# Designing a minibinder for an acyl carrier protein

The target is an acyl carrier protein from Verrucomicrobiaceae, one of a family that shuttles growing acyl chains between enzymes. Its binding site is a mostly helical patch of methionines and leucines bordered by acidic residues.

Target sequence: MAGFPRLRTDQPMPSASTPTPDRIRDLIDGQLIELSAGFGAEDDLFEAGLDSMAIMQLLLLIEENFGVEIPMGEVTRDNFHTTTAITRLVAEKQTA

Starting binder, 91 residues: SLTEREVVDVAGRLTTLWAKMIREGAFPARHEALKAGRKLKAFVKAELRRFPRSRELKRFIRRIDDLIAEARRLPETEEDRAHRRRVRAAQ

Here is the predicted structure of the unmutated complex.
């Protein structure tokens, strides 16, 4: 993999921002797994190849891009099943 | 592309996260924890080829190996036994 997620400490800290399914998809596509061009917000990420290593990388990207740490008890198949589900989880943690 | 410092930071954060997920039971089965650990080791080894004198990356490989050995001692669940049956049938 040519690039790992941008976790550079010498850049300004990303501010909390609004998660969307498209933004979550962009973090995943090409960096963690390859998604089809028509991959939609309700399509199954595990069927597309999302695995535990990709989820670990995604958790770091979520912290970097949206400023939240997901509790380990909420790292579940249901919460990571689709980009919509991930978006909802991230938004919930931003308001907690 | 990441600098050596950035790679070391990411490798350390991933290793810490993986260990935390094992400790807190976030993996659905032992075989999934082991698969994630092997993939993490492969990532660190690939970066060590870019930075062959990095003592930190070498240290992370050793820590990952130790944690894999510990993870192998975790009790099997029914999902682990089902996985083993599927793998055996595919051989």
């Amino acid at each position: 993999m040519a690039g790992f997620p941008r976790l550079r400490t010498d850049q300004p800290m990303p501010s909390a921002s609004t998660p969307t399914p498209d933004r979550i998809r962009d973090l995943i596509d090409g960096q963690l797994i390859e998604l089809s061009a028509g991959f939609g917000a309700e399509d199954d990420l595990f069927e597309a190849g999302l695995d535990s290593m990709a989820i670990m990388q995604l958790l770091l990207l979520i912290e970097e891009n949206f400023g939240v740490e997901i509790p380990m008890g909420e790292v579940t198949r249901d919460n990571f099943h689709t980009t919509t589900a991930i978006t909802r989880l991230v938004a919930e943690k931003q308001t907690a | 592309s990441l600098t050596e410092r950035e790679v070391v930071d990411v490798a350390g954060r991933l290793t810490t996260l993986w260990a935390k997920m094992i400790r807190e039971g976030a993996f659905p089965a032992r075989h999934e924890a082991l698969k994630a650990g092997r993939k993490l080791k492969a990532f660190v080894k690939a970066e060590l080829r870019r930075f062959p004198r990095s003592r930190e990356l070498k240290r992370f490989i050793r820590r990952i190996d130790d944690l894999i050995a510990e993870a192998r001692r975790l009790p099997e669940t029914e999902e682990d036994r089902a996985h083993r049956r599927r793998v055996r049938a595919a051989q």

At the start, L14, L17, W18 and M21 on the binder's first helix cover a surface formed by target M56, Q57, L59, L60 and M72. From the second helix, K39, L40 and F43 meet target M53. Binder K20 and K39 form salt bridges with target E69 and D51, respectively.

All structures and binding outcomes here are computed predictions, not measurements. Each binder mutant is compared with the parent sequence, meaning the best design so far.

## The helices facing target M53 and L60

What does F43A/A46R/V87L do to the starting binder? It is predicted to bind much better and becomes the parent sequence. Binder F43 rests against target M53, whereas the smaller A43 meets F4 in the target's N-terminal loop. The binder's own N-terminal end also engages that loop: V7 contacts target F4, L2 contacts target R6, and E6 forms a salt bridge with the same arginine.

Binder R46 only grazes target A2, and position 87, on the fourth helix, has no lasting contact before or after. Removing the ring at 43 plausibly makes room for target F4, although no replacement is tested alone.

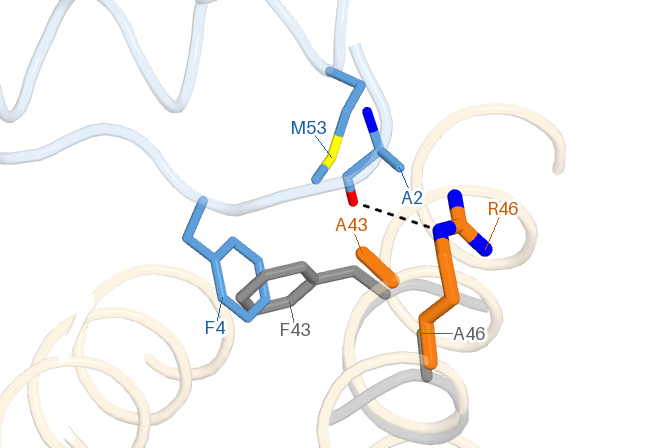
F43A and A46R beside target A2, F4 and M53, with old side chains in gray, new ones in orange and target residues in blue. The close-ups each come from a single predicted structure, whose polar contacts are dashed; the discussion ignores those that don't recur across predictions.

How does E6A/R13L/L40N fare? It is predicted to be severely damaging. In the parent sequence, E6 pairs with target R6, R13 lies against target L60 while pairing with E63 and E64, and L40 touches target F4 and M53. The mutant cannot be placed reliably on the target, so its contacts are unknown. Removing complementary charges while making a hydrophobic contact polar may be too much at once.

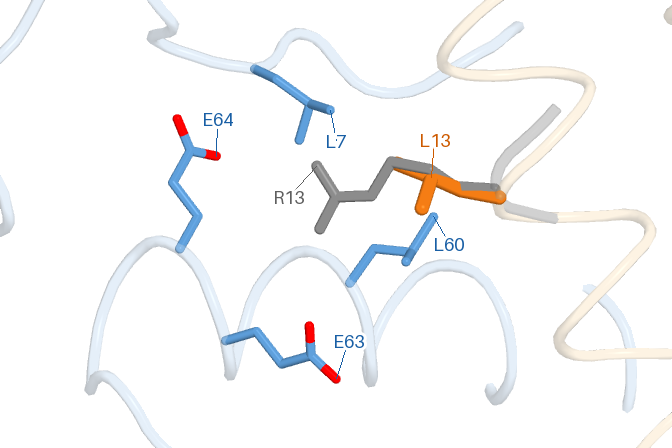
R13L with target L7, L60, E63 and E64.

## Along the binder's first helix

What happens with L14Y/E24D? The mutant is predicted to bind much worse. Binder L14 sits among target F4, M56, Q57 and L60. Tyrosine reaches target P5 but gives up M56, and binder V7 loses target F4, though L17 picks up target L60. Binder D24 touches target M72 just as glutamate does. The likelier problem is therefore a rigid ring fitting poorly in the leucine's space.

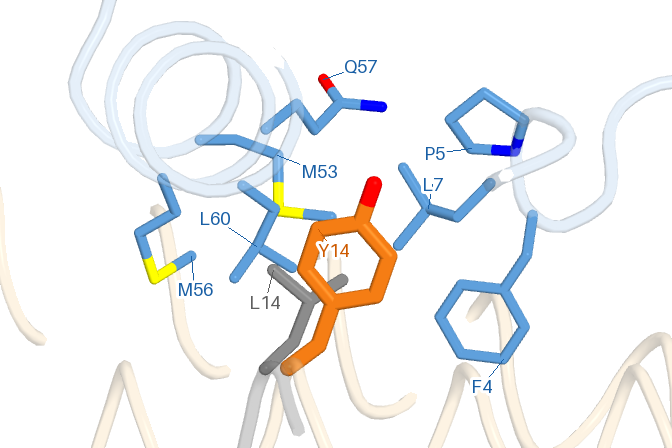
L14Y among target F4, P5, M56, Q57 and L60.

Does V10L/K20E change the prediction? Yes, it is predicted to bind worse. Binder position 10 touches target F4 and L7 with either side chain. At position 20, glutamate loses both the lysine's salt bridge to target E69 and its contact with M72. Placing a negative charge near the target's glutamate may be unfavorable, but a cost from the larger leucine cannot be excluded.

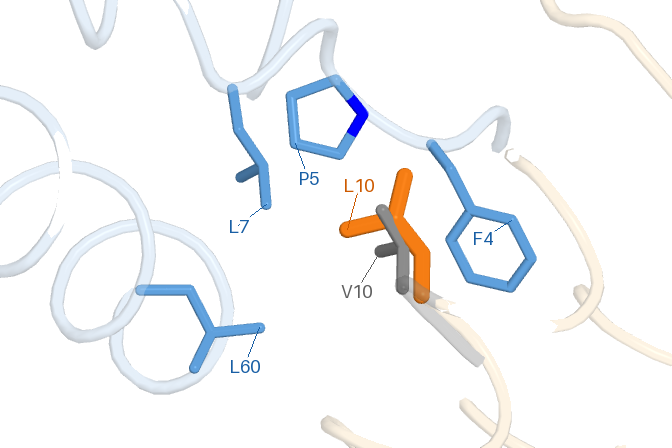
V10L near target F4, P5, L7 and L60.

What comes of D9E/W18Y? The pair is predicted to be advantageous, and both replacements join the parent sequence. Binder D9 only brushes target L7, while E9, longer by one methylene, forms a salt bridge with target R8. Binder Y18 keeps the tryptophan's contact with target M56. Binder F27 now reaches that methionine too, while L40 loses target F4. The acid's extra reach is a plausible explanation, though the smaller ring at 18 may also contribute.

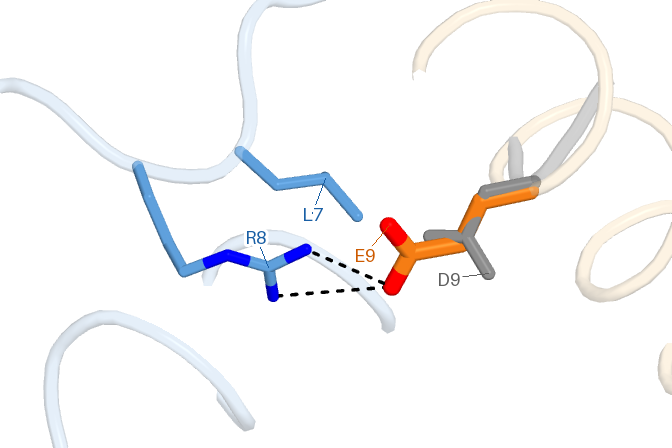
D9E beside target L7 and R8.

## Around target S52, M53 and M56

How does the binder respond to A26L/A36N/K39M? It is predicted to bind worse. On the second helix, N36 turns the alanine's faint contacts into hydrogen bonds with target S52 and the backbone of M53. Binder M39 stays against target M53 but cannot form the salt bridge to D51. Loop position 26 still meets target M72, yet binder L17 loses that methionine, K20 loses target E69 and F27 loses target M56. The new hydrogen bonds apparently do not repay these losses.

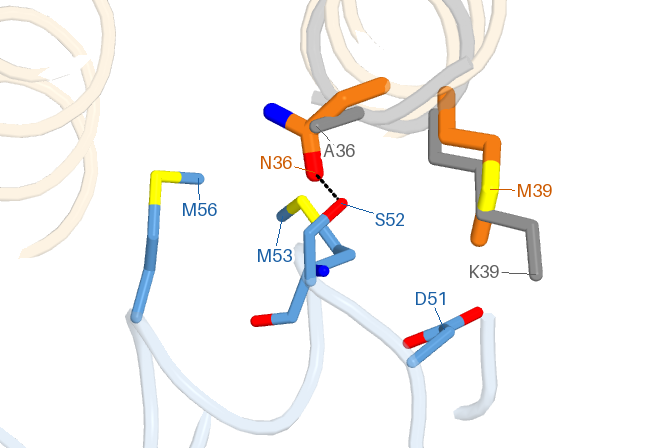
A36N and K39M with target D51, S52, M53 and M56.

What is the effect of L14F/F27L/K39A? The combination is predicted to be strongly damaging. Binder F14 keeps the leucine's partners and adds target P5 and M53. In the binder's loop, however, L27 merely skims target S52, where phenylalanine covers both S52 and M56. Binder A39 loses the salt bridge to target D51, which binder K35 takes up. Crowding at 14 and poorer coverage at 27 may both matter, since touching more residues need not mean fitting better.

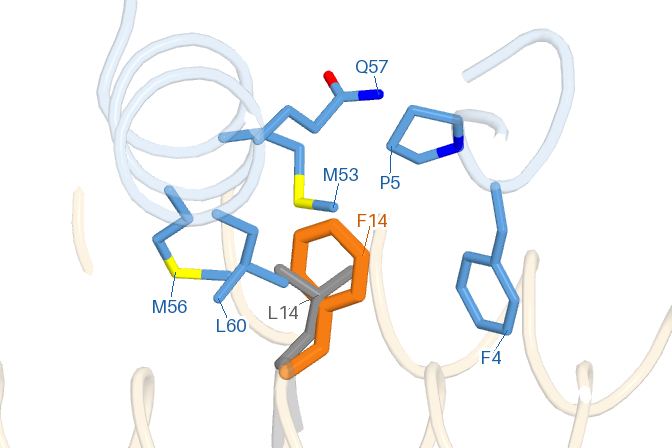
L14F among target F4, P5, M53, M56, Q57 and L60.

## The target's N-terminal loop and central helix

Where does E6A/L17F leave the design? It is predicted to bind worse. Binder A6 cannot pair with target R6, and its neighbors let go as well: S1 loses a backbone hydrogen bond to that arginine, and L2 leaves target F4 and R6. Binder F17 retains target M56 and L59 but trades M72 for L60 and E63. A looser hold on the target's loop is a reasonable explanation, though the ring may share the blame.

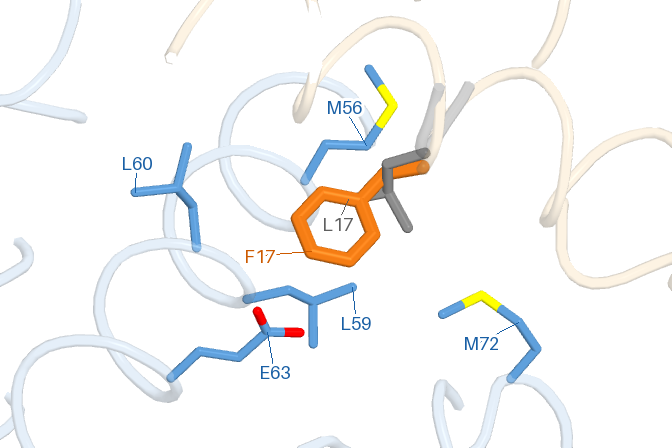
L17F against target M56, L59, L60, E63 and M72.

And what of E6D/L14Y? This mutant is predicted to be damaging. Binder D6 keeps the negative charge but makes no lasting contact, presumably because it is too short to reach target R6. Binder Y14 keeps target M56 this time and adds P5, yet binder L2 and V7 both lose target F4, and S1 loses its hydrogen bond. Either replacement could be unsettling the target's loop.

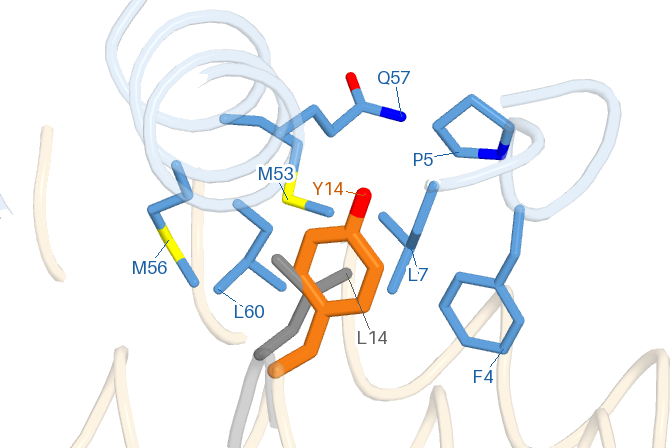
L14Y with target F4, P5, L7, M53, M56, Q57 and L60.

## The methionine patch and its rim

What follows from E32S/A36M? The mutant is predicted to bind worse. Binder S32 lacks the glutamate's hydrogen bond to target S52. Binder M36 presses against target S52, M53 and M56, which alanine hardly reaches. Meanwhile, binder Y18, E24 and F27 lose target M56, M72 and S52, respectively. This pattern suggests that a larger residue at 36 acts as a wedge between the surfaces.

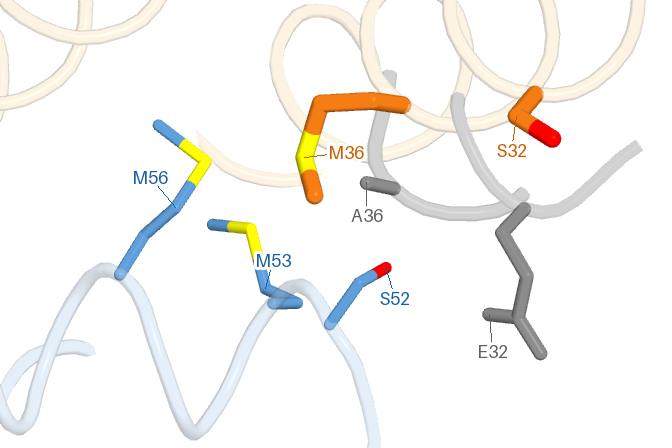
A36M and E32S beside target S52, M53 and M56.

How does L17W/M21I/F27I compare with the parent sequence? It is predicted to be damaging. Binder W17 still meets target M56, L59 and M72, and I21 still meets target M56 and M72. Binder I27 keeps target S52 but loses M56. Such a small change in contacts does not explain the result well, and side-chain shape may matter here.

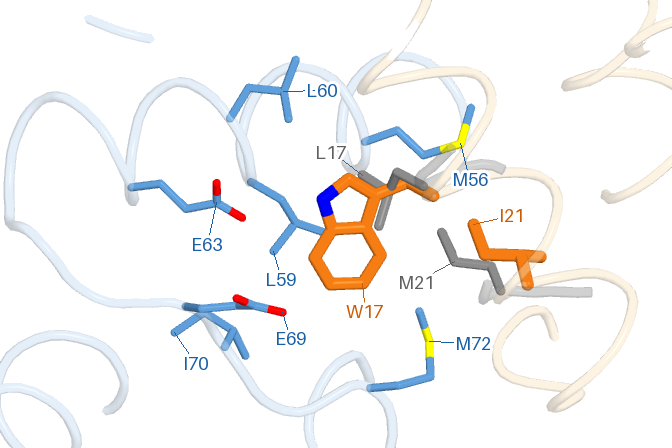
L17W and M21I near target M56, L59, L60 and M72.

Does E24D/K58R make a difference? It is predicted to be tolerated, with about the same binding, and the parent sequence stays. Either acid at binder position 24 touches target M72, and position 58, on the third helix, has no stable contact with the target. This result points to tyrosine as the probable source of trouble in L14Y/E24D, although the parent sequence has changed since then.

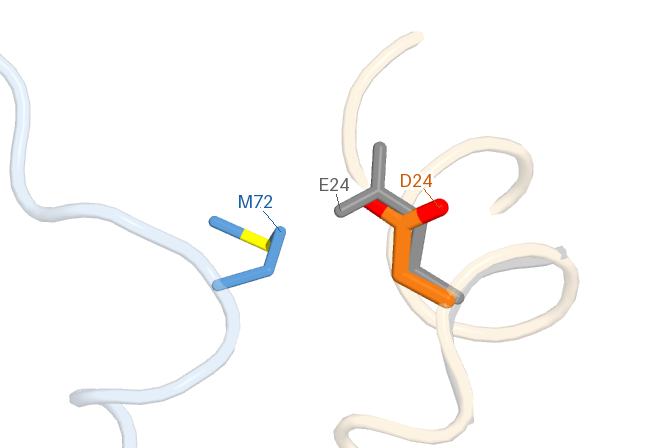
E24D next to target M72.

What about K20Q/E32I? It is predicted to bind about as well as the parent sequence and is not carried forward. Binder Q20 stays against target M72 without the salt bridge to E69. Binder I32 loses the hydrogen bond to target S52, and F27 slips off target M56. These interactions thus seem dispensable here. In the earlier mutants, the reversed charge at 20 and the bulk at 36 look more suspect than the lost polar bonds.

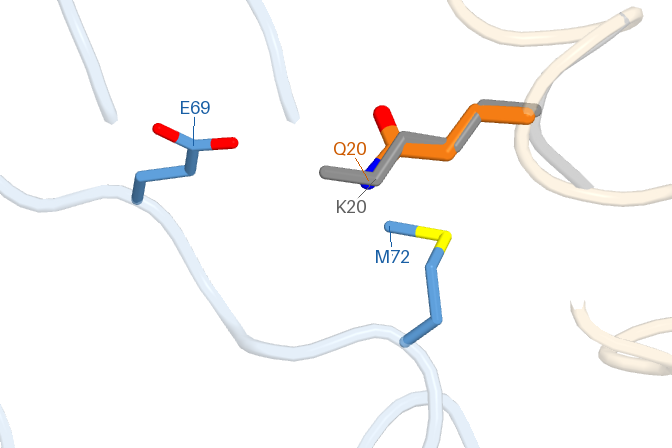
K20Q with target E69 and M72.

## The pocket between target F4 and L60

How does L14F/L17Q turn out? It is predicted to bind far worse. Binder F14 gains target P5 but loses M56, while Q17 meets target M56 and L60 and gives up L59 and M72. Nearby, binder R13 loses target L60 and its salt bridge to E63. A polar amide probably suits this hydrophobic surface poorly, and the ring at 14 may add to the disruption.

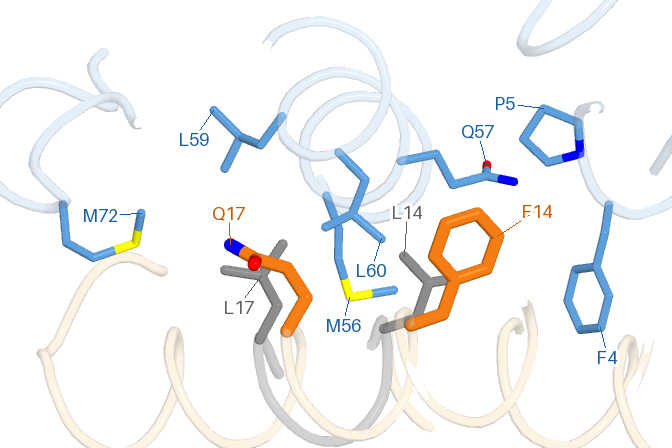
L14F and L17Q among target F4, P5, M56, Q57, L59, L60 and M72.

What does L14W/A26L/R46E bring? It is predicted to be highly damaging. In the parent sequence, L14 fills the pocket, A26 touches target M72 and R46 lightly brushes target A2. No trustworthy bound arrangement emerges for the mutant, so contacts cannot explain the result. An oversized tryptophan would be consistent with the other aromatic replacements at 14, but A26L also appears in an earlier unfavorable mutant.

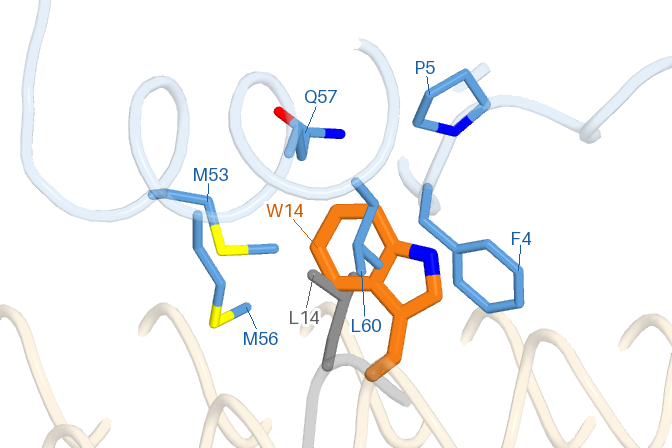
L14W with target F4, P5, M53, M56, Q57 and L60.

What is the outcome of L14M/R46Y? The pair is predicted to be tolerated, without a clear gain, so the parent sequence is kept. Binder M14 retains target F4, M56, Q57 and L60 and adds M53, while Y46 makes no lasting contact. Target F4 gains binder L40 and loses binder V7. A flexible methionine can probably adapt to a space that rings fit poorly.

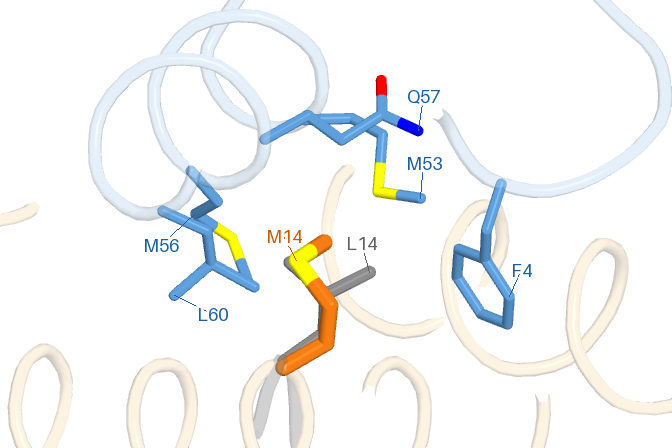
L14M among target F4, M53, M56, Q57 and L60.

## The whole interface

The best design carries D9E/W18Y/F43A/A46R/V87L. It is predicted to bind much better than the starting binder, and its interface is modelled with confidence.

Final sequence: SLTEREVVEVAGRLTTLYAKMIREGAFPARHEALKAGRKLKAAVKRELRRFPRSRELKRFIRRIDDLIAEARRLPETEEDRAHRRRLRAAQ

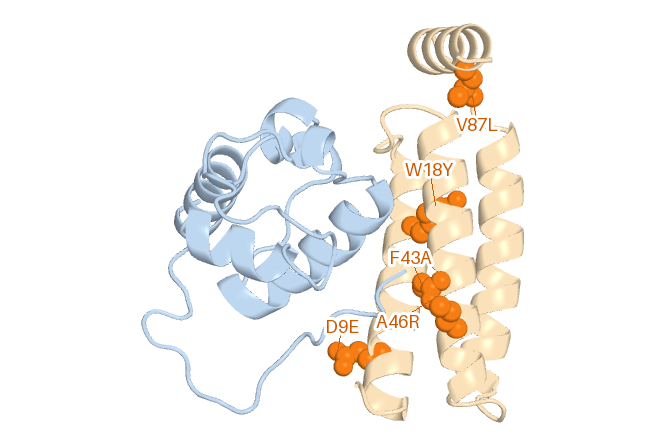
The final complex, with the target in pale blue, the binder in pale orange and side chains that differ from the start as orange spheres.

At the center, the predictions favor a hydrophobic surface of moderately sized side chains. Binder position 14 suits leucine or methionine, and the best design keeps L17 and M21 over target M56 and M72, with Y18 and F27 alongside. On the binder's second helix, alanine is favored at 36 and 43, apparently leaving room for the target's helix and its F4.

At the edges, the predictions favor glutamates at binder positions 6 and 9, long enough to reach target R6 and R8. They also favor keeping binder R13 opposite target E63 and E64, and binder K39 opposite target D51. The polar bonds of binder K20 and E32 appear less important.

Because the replacements come in groups, these preferences remain inferences. With that limit, the predictions favor binders that avoid an aromatic ring at 14, a polar or aromatic residue at 17, extra bulk at 36, a shortened side chain at 6 and a negative charge at 20.